# Nanobody variants against a Roseospira navarrensis RelE/ParE family toxin

Target, a type II toxin-antitoxin system RelE/ParE family toxin (possibly a single domain of it): MRGRGRSRRSPVAESALRWASPALKALKAMPNPVRETVSFALVQARMGLTHLKAKPMKGLGPGVFEVALTHKGDAYRLIYTTRVEGVVFVAHCFVKKSTSGIKTPKHIIDAAEQRLKNF

Starting nanobody and first reference, numbered sequentially like the target: QVQLVESGGGSVQAGGSLRLSCAASGSSFSFFLMGWYRQAPGKQRELVAAIINGRYEIYADFVKGRFTISRDNAKNTVYLQMNSLKPEDTAVYYCKAELDSDPWFNVKDFYWGQGTQVTVSS

A model of the two together, with the target as the first chain:
């Protein structure tokens, strides 16, 4: 049964989960333990909550979060936004190998920024 | 195809306890999410607690510490232990289950129970 006016603001209402296509493809290629943790973080975001490892991303505007996890020495990152009521949009998901620096590479930030403008 | 049957609601005095149960029948699927929501008259339905992937527990801020969610995976049953109940906990409590058909996308198959009334008097 579908209702009209489903955007009636509820901080714990189910948000729609939407993906930049490359982000979803990248997540599907990740190890199962990483995918499970990302899934948990996104379910919390859908429900208006924030996972312990989700931190605001500086420079990408309000309501943008990065989840950082480590699995077998590799760093995995998820970038999503909740800036649009009723929507959780996943802009990027990627792996940083252990030989990389701690900063997110510029091309990743630029890709996420572009996707955040157009979703 | 899946039916959710809540039980354990009722009336208690403030400070009391209740244990809600929700049994899923007609299916042996592993649910991605099982959880409890509540709705008081004139208010939107809100999350109380949920178990994701049968292991990750989440709680709404207003009930954390007083309520405990648990699941019996063999029975496809979820429980909500409600302690230190307050009058503001008065609501209809609904069980929800989301089917594990594609946990990486929007959930397309979900089920609600009919609800069980919890009334907490001063």
């Amino acid at each position: 049964m579908r209702g009209r006016g489903r955007s009636r603001r509820s901080p714990v209402a189910e948000s729609a989960l939407r993906w930049a296509s490359p982000a979803l493809k990248a997540l599907k290629a990740m190890p199962n333990p990483v995918r499970e943790t990302v899934s948990f973080a996104l379910v919390q975001a859908r429900m208006g909550l924030t996972h312990l490892k989700a931190k605001p991303m500086k420079g990408l505007g309000p309501g943008v979060f990065e989840v950082a996890l480590t699995h077998k020495g590799d760093a995995y990152r998820l970038i999503y936004t909740t800036r649009v009521e009723g929507v959780v949009f996943v802009a990027h998901c990627f792996v940083k190998k252990s030989t990389s620096g701690i900063k997110t590479p510029k091309h990743i930030i630029d890709a996420a920024e572009q996707r955040l403008k157009n979703f | 195809q899946v039916q959710l049957v809540e039980s354990g609601g009722g009336s208690v005095q403030a400070g009391g306890s209740l244990r809600l149960s929700c049994a899923a029948s007609g299916s042996s699927f592993s649910f991605f999410l099982m959880g409890w929501y509540r709705q008081a008259p004139g208010k939107q339905r809100e999350l109380v607690a949920a178990i994701i992937n049968g292991r990750y527990e989440i709680y709404a801020d207003f009930v954390k510490g007083r309520f405990t969610i648990s699941r019996d995976n063999a029975k496809n049953t979820v429980y909500l232990q409600m302690n230190s109940l307050k009058p503001e906990d008065t609501a209809v409590y609904y069980c929800k289950a989301e089917l594990d058909s594609d946990p990486w996308f929007n959930v397309k198959d979900f089920y609600w129970g009919q609800g069980t009334q919890v009334t907490v008097s001063s």

All structures here are predictions, and every effect on binding is computed from them rather than measured.

Variant 1. E57K/V107T — predicted call: no difference. Binder E57 in CDR2 only grazes target F40, and V107 in CDR3 only grazes target R46. Neither replacement keeps a steady contact. The pose shifts, with binder W104 gaining packing on target W19 and binder I58 losing it on target Q44. The reference stays.

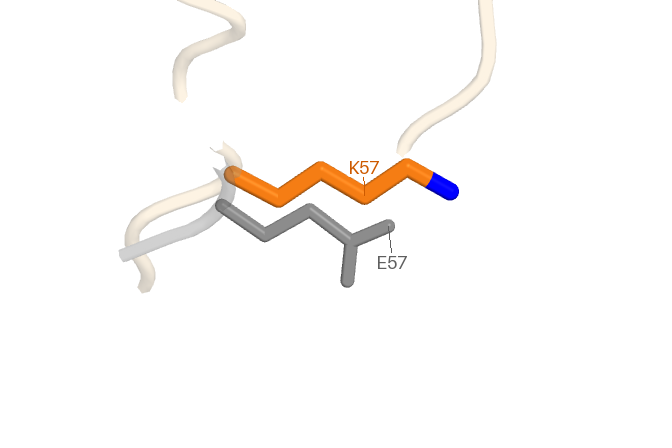
E57K, with the old side chain gray and the new one orange; target residues, blue in the close-ups, are too distant to appear here. Throughout, dashed lines are the polar contacts of just the one model drawn; the text goes by what most predictions agree on, which may be fewer bonds.

Variant 2. Following L33F/Y59V, predicted binding to the target is reduced. In the reference, L33 in CDR1 lightly touches target V43 and M47, and Y59 in CDR2 brushes target L49. The variant has no reliable pose, and such faint contacts do not explain the loss. Both changes are dropped.

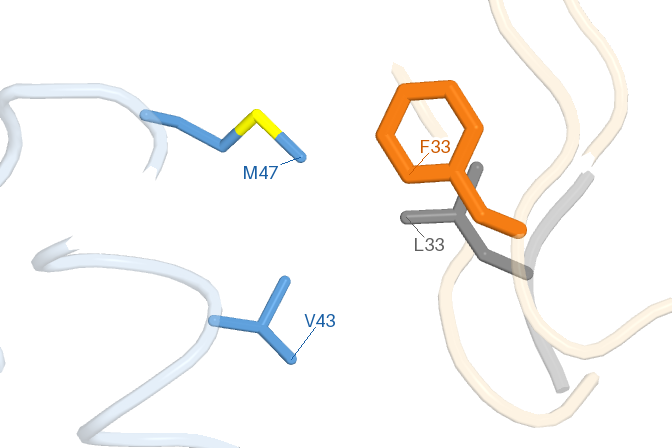
L33F beside target V43 and M47.

Variant 3. The Y56F/K96Q variant's predicted binding underperforms the reference. Y56 in CDR2 rests against target F40, while K96 in CDR3 forms a salt bridge with target E14, close to the like charge of target R46. No dependable pose emerges. Phenylalanine keeps the ring at 56, whereas neutral glutamine cannot keep the salt bridge, making K96Q the likelier cause. Neither is kept.

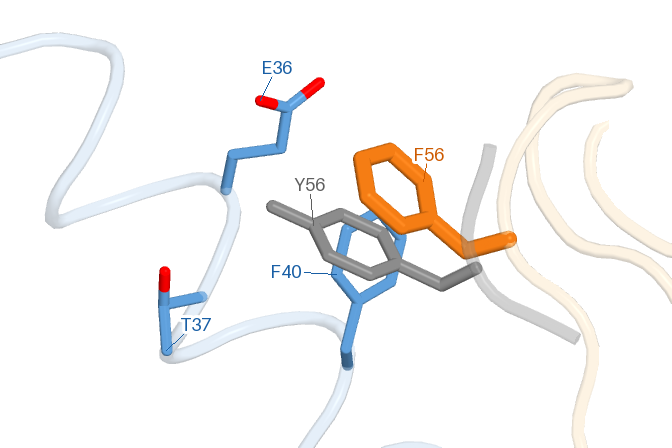
Y56F with target E36, T37 and F40.

Variant 4. Y56F/N106D — predicted call: no difference. F56 still covers target F40 and also lies against target E36. In CDR3, N106 packs against target L17, a contact the aspartate gives up. Y56F is tolerated in this pairing, which adds to the suspicion of K96Q in variant 3. The reference is unchanged.

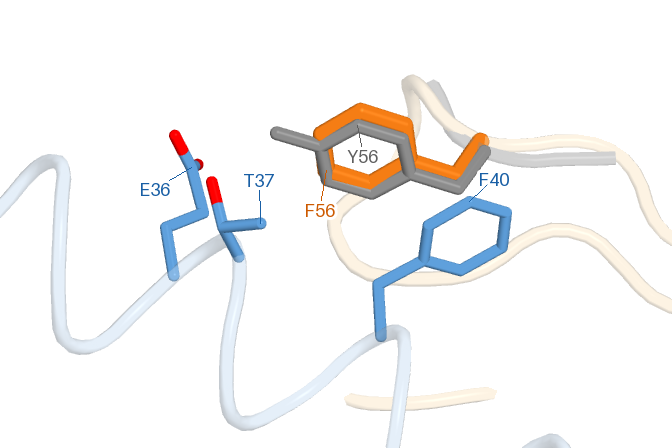
Y56F near target E36, T37 and F40.

Variant 5. Following I58R/F105H, predicted binding is sharply reduced. I58 in CDR2 sits on target F40, Q44 and M47, a largely nonpolar helix face, and F105 in CDR3 leans on target L24 and K28. The variant cannot be placed with confidence. A charged arginine is plausibly a poor match for that face, though the histidine may contribute too. Both are discarded.

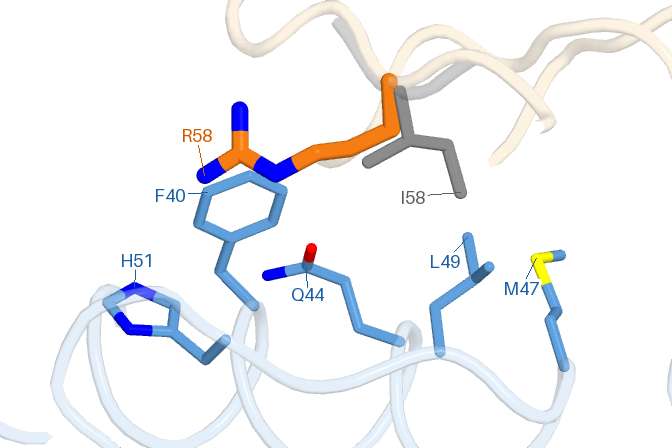
I58R laid onto the reference pose, with target F40, Q44, M47, L49 and H51.

Variant 6. The I52V/K108E/F110Y variant's predicted binding outperforms the reference. In CDR2, the smaller V52 keeps the isoleucine's contacts with target F40 and V43. In CDR3, K108 and F110 have no steady partners, while E108 grazes target R4 and Y110 grazes target S10. Binder framework W112 gains packing on target P11, and binder F105 leaves target L24 and K28. An acid may suit the target's arginine-rich N-terminal stretch better than lysine does, but no change is isolated. All three enter the new reference.

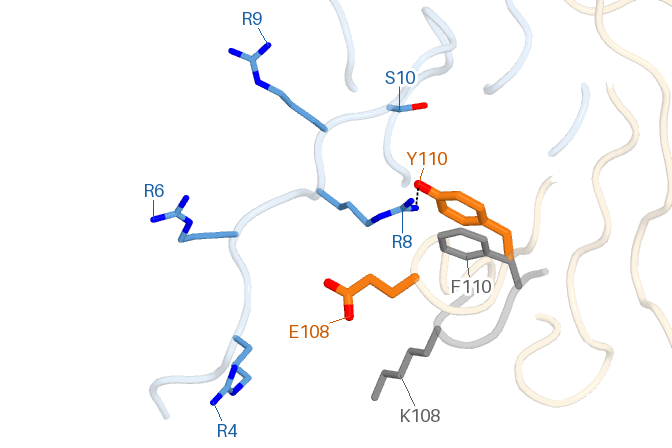
F110Y and K108E with target R4, R6, R8, R9 and S10.

Variant 7. I58W/P103V/W104Y — predicted call: much worse. W58 keeps target M47 and reaches L49, but loses the isoleucine's hold on target F40, V43 and Q44. In CDR3, V103 trades a faint contact with target S39 for faint ones with L17 and W19. Y104 retains target L24 and K28 but loses L27 and R35, which the larger tryptophan covers. The pose shifts, and binder framework Y37, R45 and W112 lose contacts with target P11 and V12. Poorer fit at 58, 104 or both is a reasonable reading. The reference stands.

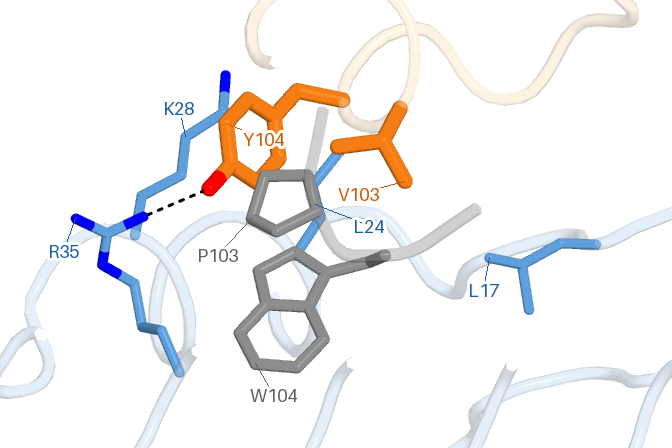
W104Y and P103V, with the old binder laid onto the new pose, beside target L17, L24, K28 and R35.

Variant 8. Following V52W/R55N/Y56R, predicted binding is essentially unaltered. W52 extends the valine's footprint on target F40 and V43 to E36 and S39, while binder F32 loses target S39 and V43. N55 gives up the salt bridge with target E36, but R56 forms one in place of the tyrosine's hydrogen bond and still lies on target F40. Neighbors appear to take over each other's jobs for no net gain. Nothing is carried forward.

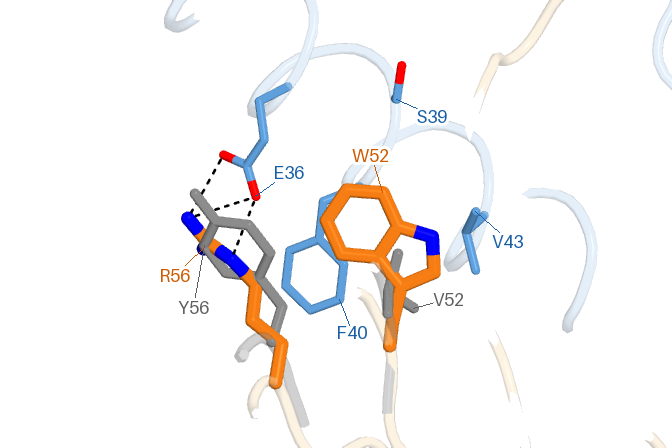
V52W and Y56R with target E36, S39, F40 and V43.

Variant 9. The A50Q/N53I/F105H variant's predicted binding falls far below the reference. In CDR2, A50 just reaches target M47 and N53 just reaches target E36. F105 in this reference nestles among target L17, W19, S39 and L42. The variant yields no trustworthy pose. F105H has now accompanied two large losses, perhaps because polar histidine sits badly among nonpolar neighbors, but it is never tested alone. All three are dropped.

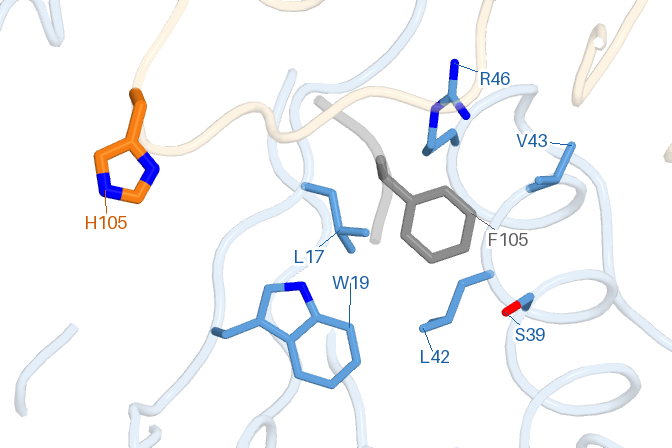
F105H laid onto the reference pose, with target L17, W19, S39, L42, V43 and R46.

Variant 10. F29V/Y56F — predicted call: no difference. Position 29 in CDR1 has no steady target contact with either side chain. F56 loses the hydrogen bond to target E36 but keeps its packing on E36 and F40, and binder E108 gains a salt bridge with target R6. As in variant 4, the hydroxyl at 56 looks dispensable. The reference stays.

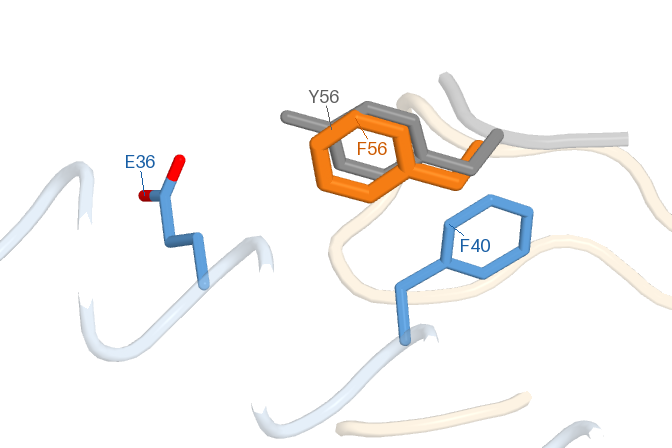
Y56F against target E36 and F40.

Variant 11. Following R55K/V107T, predicted binding is enhanced. K55 preserves the salt bridge with target E36, and T107 packs against target R46 as the valine does. Elsewhere, binder F105 regains target L24, and binder R45 loses a backbone hydrogen bond with target P11. These contacts do not clearly explain the gain. Both changes pass into the new reference.

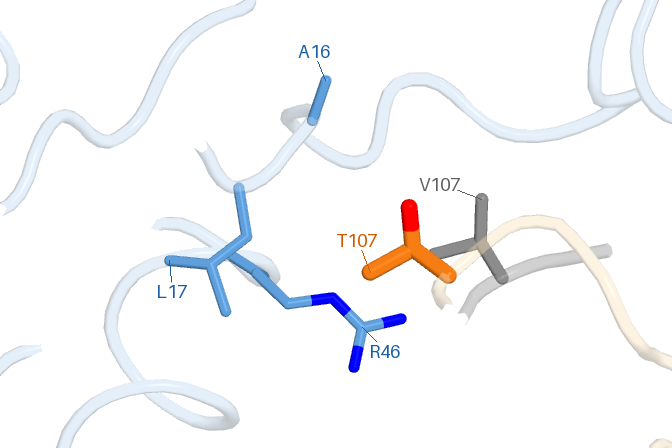
V107T with target A16, L17 and R46.

Variant 12. The N53S/K96L/Y111F variant's predicted binding underperforms the reference by a wide margin. S53 loses the asparagine's hydrogen bond to target S39, L96 loses the salt bridge with target E14, and F111 in CDR3 loses light contacts with target R2 and G3. The pose shifts, binder Y110 settles on target E14 and R46, and binder Y37 and R45 lose their packing in the target's P11–V12 loop. Together with variant 3, this suggests that the positive charge at 96 matters. None is kept.

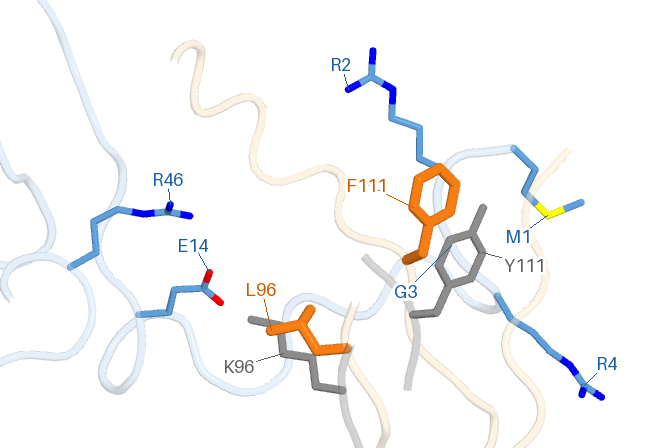
Y111F and K96L with target M1, R2, G3, R4, E14 and R46.

Variant 13. I58T/Y110I — predicted call: worse. T58 keeps target F40 and hydrogen-bonds to target Q44, but no longer packs on V43 or M47. I110 loses the tyrosine's glancing contacts with target G3 and R8–S10. The pose shifts, and binder W112 leaves target P11. The new hydrogen bond apparently does not repay the lost nonpolar contact. The reference holds.

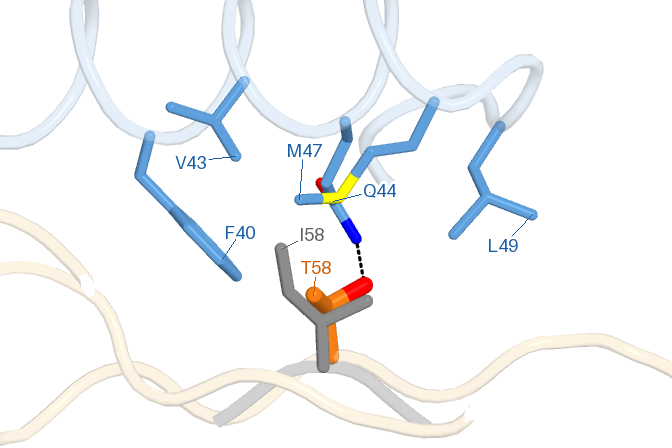
I58T with target F40, V43, Q44, M47 and L49.

Variant 14. Following E57K/E108S, predicted binding is reduced. Position 57 grazes target F40 with either charge. E108 shares a backbone hydrogen bond with target G5, whereas S108 has no steady contact. Binder N53 also loses its hydrogen bond to target S39, while binder N106 gains target L17. Both changes remove an acid from a binder facing a basic target, and since E57K was tolerated in variant 1, E108S is the likelier cause. Neither is kept.

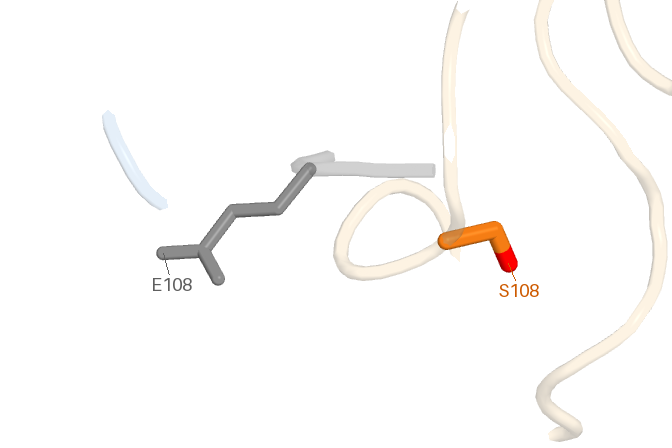
E108S, with the old binder laid onto the new pose and no target residue near enough to draw.

Variant 15. The E57Y/T107D/Y110L variant's predicted binding parallels the reference. Y57 still only skims target F40. D107 leaves target R46 and brushes R6, and L110 loses the tyrosine's light contacts. The binder framework gains contacts, through Q44 with target A13 and R45 with the backbone of target P11. That position 110 can lose its ring here points toward I58T as the problem in variant 13. The reference is unchanged.

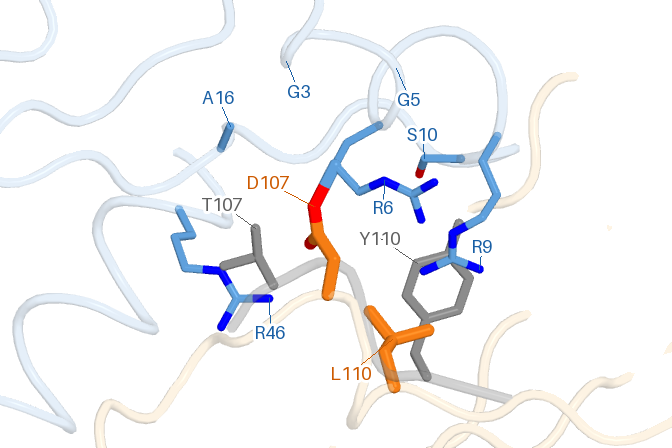
Y110L and T107D with target G3, G5, R6, R9, S10, A16 and R46.

Variant 16. P103R/F105G — predicted call: better. P103 has no steady partner and F105 packs against target L24, while both replacements only graze target L17. Binder L33 gains packing on target V43, and binder N53 on target E36. Removing a rigid proline and adding a flexible glycine may let CDR3 settle better around W104, though the contacts do not establish this. Both changes are carried forward.

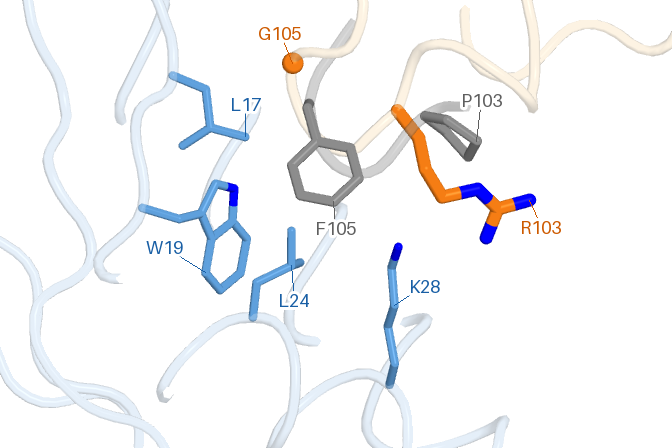
F105G and P103R with target L17, W19, L24 and K28.

Variant 16 is the best design overall. It carries I52V/R55K/P103R/F105G/V107T/K108E/F110Y, has a confidently modelled interface, and is predicted to bind far better than the starting nanobody.

Final sequence: QVQLVESGGGSVQAGGSLRLSCAASGSSFSFFLMGWYRQAPGKQRELVAAIVNGKYEIYADFVKGRFTISRDNAKNTVYLQMNSLKPEDTAVYYCKAELDSDRWGNTEDYYWGQGTQVTVSS

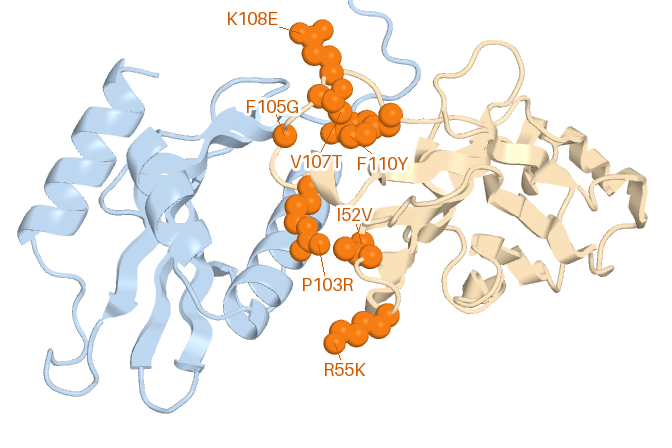
The final complex, with the target pale blue, the binder pale orange and side chains that differ from the start as orange spheres.

The predictions favor nonpolar cover for the target's F40, V43 and M47 helix face, supplied by binder F32, L33, L47, V52, Y56 and I58. Position 52 accepts several hydrophobic sizes, but isoleucine is preferred at 58, where every variant with arginine, tryptophan or threonine falls back. They also favor tryptophan at 104, which spans target W19, L24, L27, R35 and S39, while position 105 can do without a side chain. Binder framework Y37, R45 and W112 hold the target's P11–V12 loop.

Around these patches, the favored designs pair opposite charges: binder K96 with target E14, binder E98 with target R46, a basic residue at 55 or 56 with target E36, and binder E108 and D109 with the arginine-rich stretch around target R8. Binder N53 adds a hydrogen bond to target S39. The predictions argue against replacing I58, shrinking W104, neutralizing K96 or E108, and placing histidine at 105, although each of these is inferred from variants with more than one change.